Antibody Fv variants against a Pedobacter glyoxalase-domain protein

Target sequence: MNNYKDQHTTLPYLMLENAIEFIEFAKIVFNAETKSLNIASDNRTVLSAEIKVGHSMLLLSEAADKYGKAVGNFFIYVGDADETFQRAIFHGSFVVTEVADMDYGRCGGIQDPFGNTWWLTSTT

Starting Fv: VH: QVQLVQSGAEVKKPGASVKVSCKASGYTFTRYSMHWVRQAPGQGLEWMGYIVLKNGRAKYNEKFKGKATMTSDTSASTAYMELSSLRSDDTAVYYCARHDLFSEFTEDYWGQGTTVTVSS VL: DIVMTQSPSTLSASVGDRVTITCKASQSISSFLAWYQQKPGKAPKLLISDATSLQSGVPSRFSGSGSGTEFTLTISSLQPDDFATYFCQQSYNDTRTFGQGTKLEIK

Co-folded model of the target and the binder:
Amino acid sequence: MNNYKDQHTTLPYLMLENAIEFIEFAKIVFNAETKSLNIASDNRTVLSAEIKVGHSMLLLSEAADKYGKAVGNFFIYVGDADETFQRAIFHGSFVVTEVADMDYGRCGGIQDPFGNTWWLTSTT
Amino acid sequence: QVQLVQSGAEVKKPGASVKVSCKASGYTFTRYSMHWVRQAPGQGLEWMGYIVLKNGRAKYNEKFKGKATMTSDTSASTAYMELSSLRSDDTAVYYCARHDLFSEFTEDYWGQGTTVTVSS
Amino acid sequence: DIVMTQSPSTLSASVGDRVTITCKASQSISSFLAWYQQKPGKAPKLLISDATSLQSGVPSRFSGSGSGTEFTLTISSLQPDDFATYFCQQSYNDTRTFGQGTKLEIK
């Protein structure tokens, strides 16, 4: 999705160290889909990428020394917060908040290996 | 070259403990988890658990809770498994095996194994 | 716990034979099934991940098939180096379970 007339005007844009690995992490943990990927000739450096997480789009690139790292703090609805939490931890995430019952569902928080924070919620 | 080099064979008496080491080289240690698997003489493979080297989080096969403790030293690129209150049926070869955190494939490299013999 | 059951437990065959080893899971594990080869005194060697994906350096005579609850390892033309014990392993979630093993012996 790269036609600005068919998109929201603001999209999250992450600049991550090891962005290629973040794409794999998002696919494994959040069932993300790669919509576009532009990799440098080293087959590792992500020059630009678009991934779909649920119904939302994220833009990302490899962090450059000059511009530094820019991470996200996300609230995400998932099918099963306990399952997603366990997958995230198994794939290298850190616990921010253990999964617990809240008025509106099961909620927990993790920080992924790339420094993004994800607040997980499942409503069923 | 990827290598997982385990500590040497151990002979222990019942009631003792043993700490097996698994030293990694040739790759980024914290990109992986370390699984531990045992094989009693003439028997199959039995999964004991893992430690995620990035976050220090461990999970144990229920059979080995209270028996096994998995730890790591990231500065030494070394994973450890300690067995307590050894019994003769703990006699086995103990393997470490790595799993890439960013892959859905399973453990791709194994250590050479450490033989632990518990004799009464 | 996910139980993995292999058959046969022992298989006798000759060089050049085509052999098949079967692994059944107690619940669906999708394609999250691996095959390992182990020779006496050696660590297991990964042959196949994700039911069908051959590990680098593994000869093409090895192939895997199946999904869900039933999986097959096939060796299309046995070589002397292939006489070993074979284990399936589920990797469906963050746990692992091995089948009991199949010893492939020379006839």

The target was a glyoxalase/fosfomycin resistance/dioxygenase domain-containing protein from Pedobacter. The site combined helical residues, including E21, F25, I28, Q86, R87, F90 and H91, with F94 on a strand and P113 and F114 in a loop. The starting Fv met it mainly through CDR-H2 and CDR-H3, with help from CDR-H1 and CDR-L3.

All structures and binding outcomes here were computed, not measured. Binder residues are marked heavy or light, and numbering is sequential along each chain. Each mutant was built on and compared with the baseline, the best design up to that point.

1. The first mutant combined heavy R57Y and S103Y. Heavy R57 had rested against target I89 and formed a salt bridge with target E98, while heavy S103 had grazed target I28 and H91. With these substitutions, the binder ranked far below the baseline in predicted binding. No reliable pose emerged, so contacts could not explain the loss.

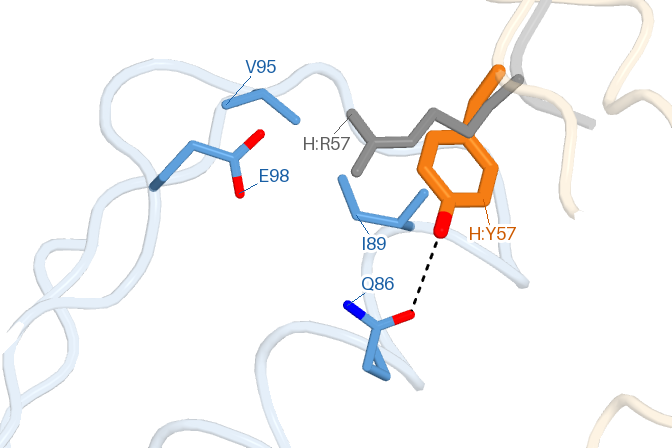
Heavy R57Y near target Q86, I89, V95 and E98, with the old side chain gray, the new one orange and target residues blue. Each close-up shows one of several predicted models, with close polar atoms joined by dashes; a bond that most other predictions lack is treated as absent in the text.

2. Heavy H99Y and E104R replaced a histidine lying against target F90 and a glutamate that touched target I28 and paired with target R87. The model indicated a much weaker interface. The tyrosine contacted target F90 and H91, and the arginine still reached target I28, but the salt bridge was gone. Reversing the charge beside target R87 was a plausible cause, although the tyrosine may have contributed.

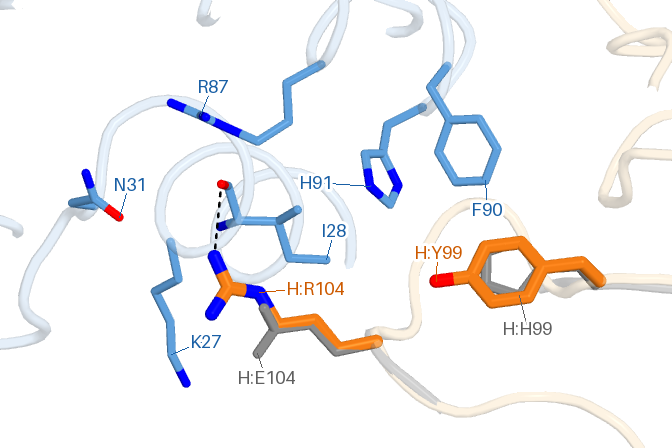
Heavy E104R and H99Y with target I28, R87, F90 and H91.

3. Heavy K54N and H99N changed a lysine that had leaned on target F94 and P113 and the histidine beside target F90. This mutant was predicted to bind about as well as the baseline, and was not kept. Heavy N54 hydrogen-bonded to the backbone of target G92, a residue heavy L101 now also touched, while heavy N99 only skimmed target F90. Small gains and losses may have cancelled.

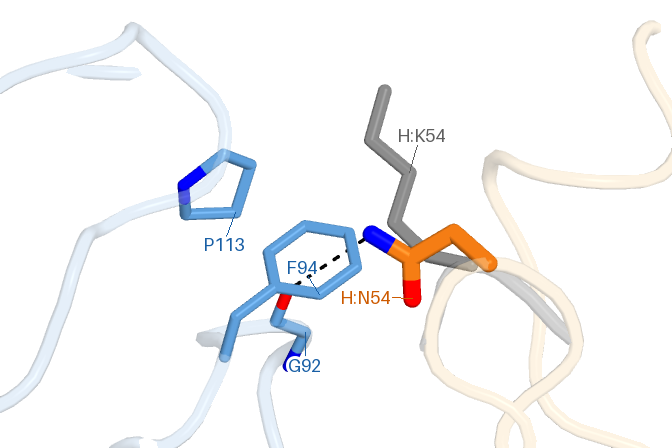
Heavy K54N beside target G92, F94 and P113.

4. Heavy N55R, S103N and E104S came together. Heavy N55 had contacted target F94 and hydrogen-bonded to the backbone of target I89 and S93. Heavy S103 had made only glancing contact, and heavy E104 had paired with target R87. Modeling suggested that the binder lost much of its affinity. The complex could not be placed with confidence, so losing the old polar bonds was only a possible explanation.

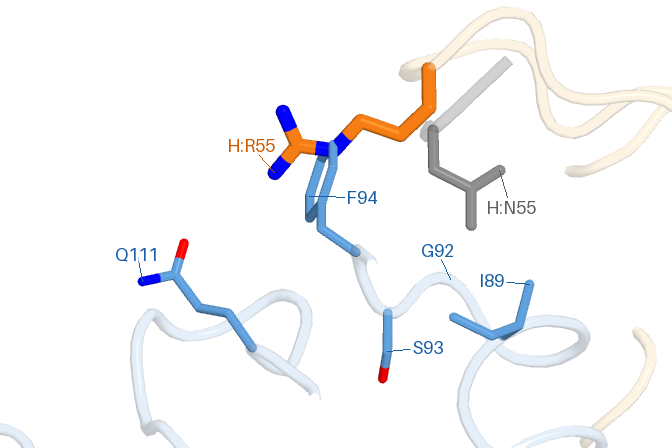
Heavy N55R, laid onto the earlier design's pose, near target I89, S93 and F94.

5. Heavy K54I was combined with light N93G and D94Q. The lysine had touched target F94 and P113, the asparagine had no stable partner, and the aspartate had hydrogen-bonded to target Q86 and touched target F90. The binder ranked above the baseline in predicted binding and replaced it. The pose shifted: heavy Y50 and V52 moved from target F90 to F94, and heavy N55 traded its backbone partner, target I89, for P113. Heavy I54 lay against target N18, P113 and F114. The backbone of light G93 hydrogen-bonded to target Q86, while light Q94 contacted target I89, F94 and V95 and bonded to the backbone of the last. A nonpolar side chain at heavy 54, glycine's flexibility and glutamine's reach could each have helped.

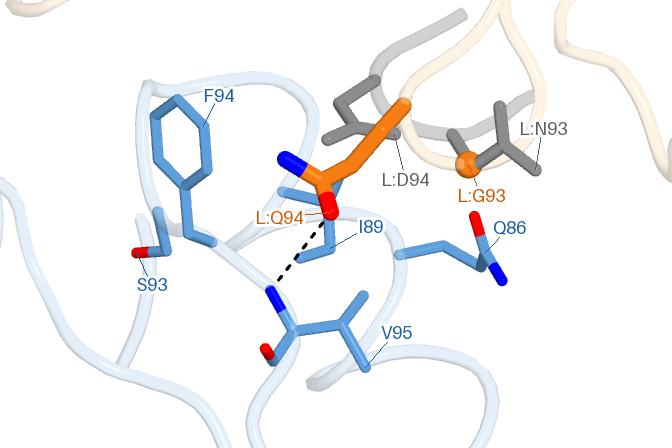
Light D94Q and N93G near target Q86, I89, F94 and V95, with the old binder laid onto the new pose.

6. Heavy R57Q and light Q94E altered an arginine that now touched target F94 and hydrogen-bonded to target Q111, and the glutamine bonded to target V95. The model left the interface about as strong, and the baseline stayed. Heavy Q57 kept only the contact with target F94, which heavy K59 ceased to touch. Light E94 reproduced the glutamine's contacts, suggesting that length and hydrogen bonding mattered more there than charge.

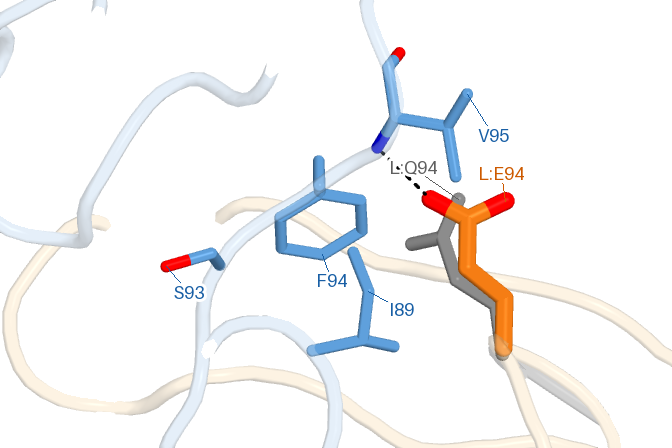
Light Q94E with target I89, S93, F94 and V95.

7. Heavy R57M and F102Y accompanied light Q94M. Heavy F102 had nestled among target E21, F25, P113 and F114, while the other two residues had hydrogen-bonded to target Q111 and V95. The mutant was expected to bind far less avidly than the baseline. Both methionines retained some packing but no hydrogen bond, and the tyrosine exchanged target P113 for E24. The lost bonds, or a hydroxyl in a partly nonpolar patch, might have been responsible.

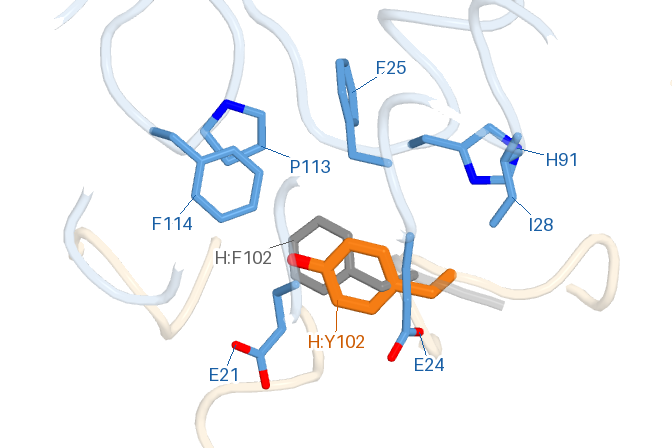
Heavy F102Y among target E21, E24, F25, P113 and F114.

8. Heavy I54N and light Q94V replaced the isoleucine against target N18, P113 and F114 and the glutamine along target I89, F94 and V95. Modeling suggested a large loss of affinity. Heavy N54 traded packing for a hydrogen bond to the backbone of target P113, light V94 reached only target I89, and heavy K59 left target F94. Reduced packing and the missing bond to target V95 probably outweighed the new bond.

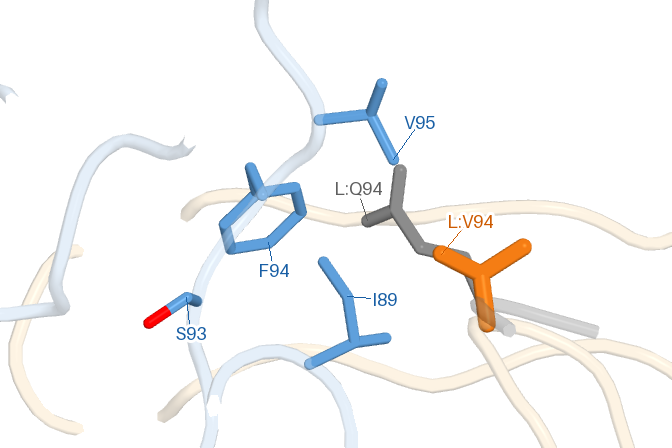
Light Q94V beside target I89, S93, F94 and V95.

9. Heavy R57Q and T106P changed the arginine at target F94 and Q111 and a threonine that had brushed target F90. The prediction ranked this binder above the baseline, and both substitutions were carried forward. The glutamine lost the bond to target Q111, and the proline still only brushed target F90, so contacts did not explain the gain. Proline may have stiffened CDR-H3, but it was not tested alone.

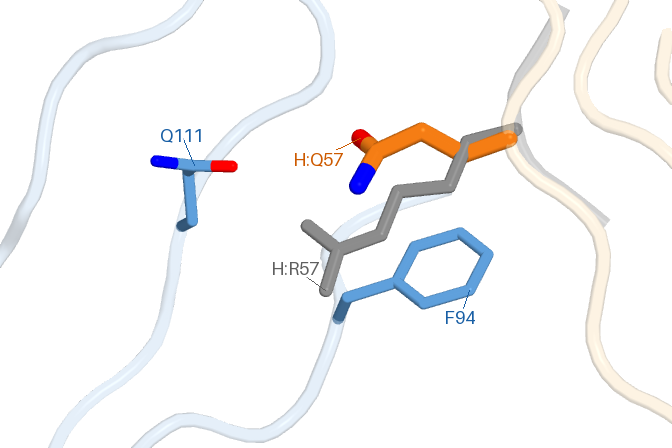
Heavy R57Q with target F94 and Q111.

10. Heavy R31H and light Y92T replaced an arginine salt-bridged to target E24 and a tyrosine resting on target Q86. According to the model, the pair greatly weakened the interface. The histidine touched and hydrogen-bonded to target E21, while the threonine scarcely reached target Q86. A mostly neutral histidine probably suited this acidic patch less well, and the lost aromatic packing may also have mattered.

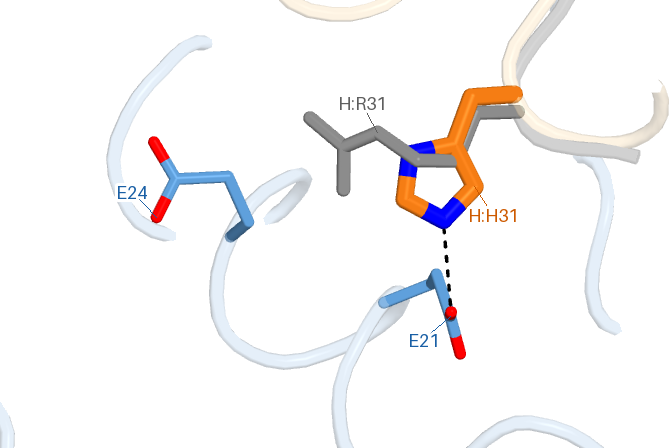
Heavy R31H near target E21 and E24.

11. Heavy R31N, V52N and E104G changed residues that had engaged target E24, F94 and R87, respectively. This mutant was predicted to bind much less avidly than the baseline. Both salt bridges vanished, and the new residues made slight contact at most. Heavy Y50 and K59 also lost target F94, and heavy F102 lost target F25. The loss of charge pairing and packing together was a likely cause.

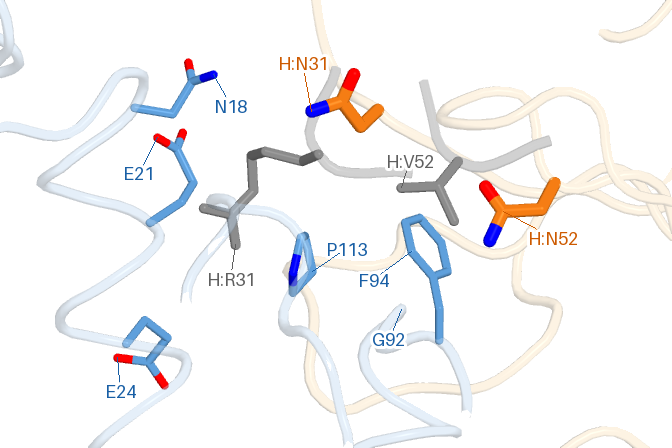
Heavy V52N and R31N with target E21, E24, G92 and F94.

12. Heavy Q57R and F105I were joined by light F32Y. The glutamine had touched target F94, heavy F105 had grazed target F90, and light F32 had lain against target Q86 and F90. Modeling suggested that the binder gained affinity, and it became the baseline. Heavy R57 regained its hydrogen bond to target Q111, while the other two positions kept their partners. That bond may have helped, but mutants 6 and 9 had lost it without a net predicted penalty, leaving the source of the gain uncertain.

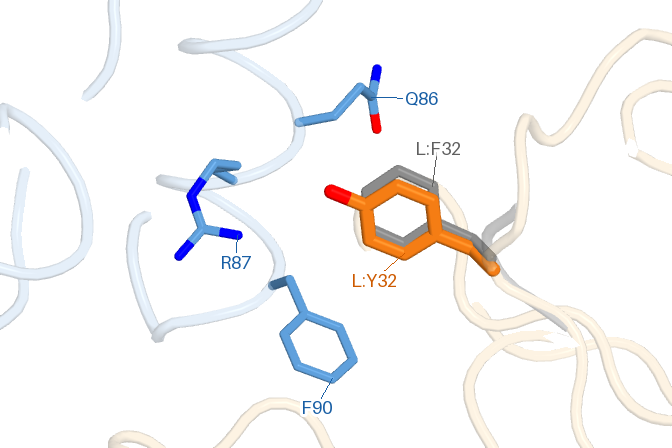
Light F32Y beside target Q86, R87 and F90.

13. Heavy D100F and P106T were combined with light I29V. Of the old residues, only the proline had steady contact, by now lying against target F90. The binder ranked below the baseline in predicted binding. None of the new residues held a target contact. Heavy R31 switched from target E24 to E21, and heavy F102 lost target E24 and I28 while gaining F114. An altered CDR-H3 shape could have caused these indirect changes.

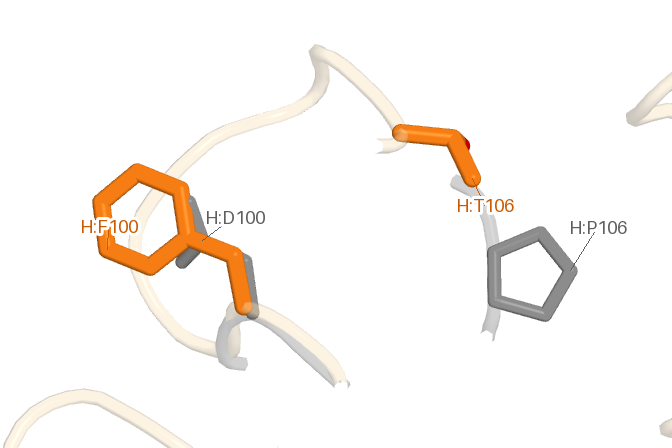
Heavy P106T and D100F, with the old binder laid onto the new pose and no target residue close enough to draw.

14. Heavy F102E and light Q94L replaced the ring lying among target E21, E24, F25 and I28 and the glutamine bonded to target V95. The model indicated a far weaker interface. It gave no dependable pose, but a carboxylate near two target glutamates would probably have been repelled, and leucine's side chain could not hydrogen-bond.

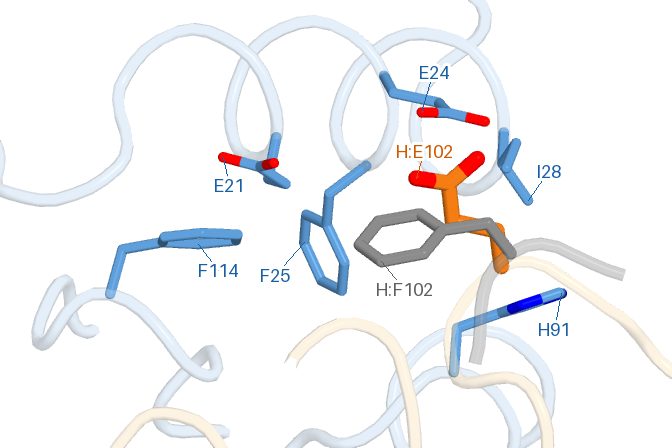
Heavy F102E, laid onto the earlier design's pose, near target E21, E24, F25 and I28.

Mutant 12 was the best design overall, with a confidently modelled interface and predicted binding far better than the start. It carried heavy K54I, F105I and T106P, and light F32Y, N93G and D94Q.

Final Fv: VH: QVQLVQSGAEVKKPGASVKVSCKASGYTFTRYSMHWVRQAPGQGLEWMGYIVLINGRAKYNEKFKGKATMTSDTSASTAYMELSSLRSDDTAVYYCARHDLFSEIPEDYWGQGTTVTVSS VL: DIVMTQSPSTLSASVGDRVTITCKASQSISSYLAWYQQKPGKAPKLLISDATSLQSGVPSRFSGSGSGTEFTLTISSLQPDDFATYFCQQSYGQTRTFGQGTKLEIK

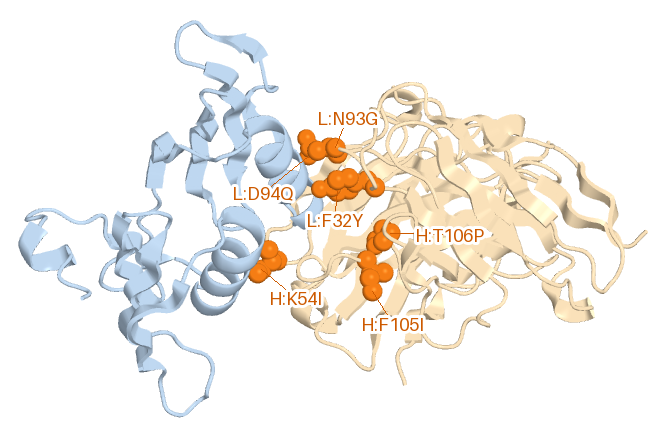
The final complex, with the target pale blue, the binder pale orange and side chains that differ from the start as orange spheres.

Because every mutant combined substitutions, the preferences at single positions remained inferences. The predictions favored nonpolar packing from phenylalanine at heavy 102 against target F25 and I28, and from isoleucine at heavy 54 against target F114. They also favored covering target F94 with heavy Y50 and V52, and target Q86 and F90 with aromatic residues at light 32 and 92 and proline at heavy 106.

Around this packing, the favored design paired heavy R31 with target E24 and heavy E104 with target R87. It hydrogen-bonded through heavy N55 and the backbones of heavy L101 and light G93. Light 94 suited a long polar side chain, glutamine or glutamate, able to reach the backbone of target V95, and heavy 57 accepted arginine or glutamine. The predictions disfavored combinations that removed the charges at heavy 31 or 104, put tyrosine or glutamate at heavy 102, or made light 94 nonpolar.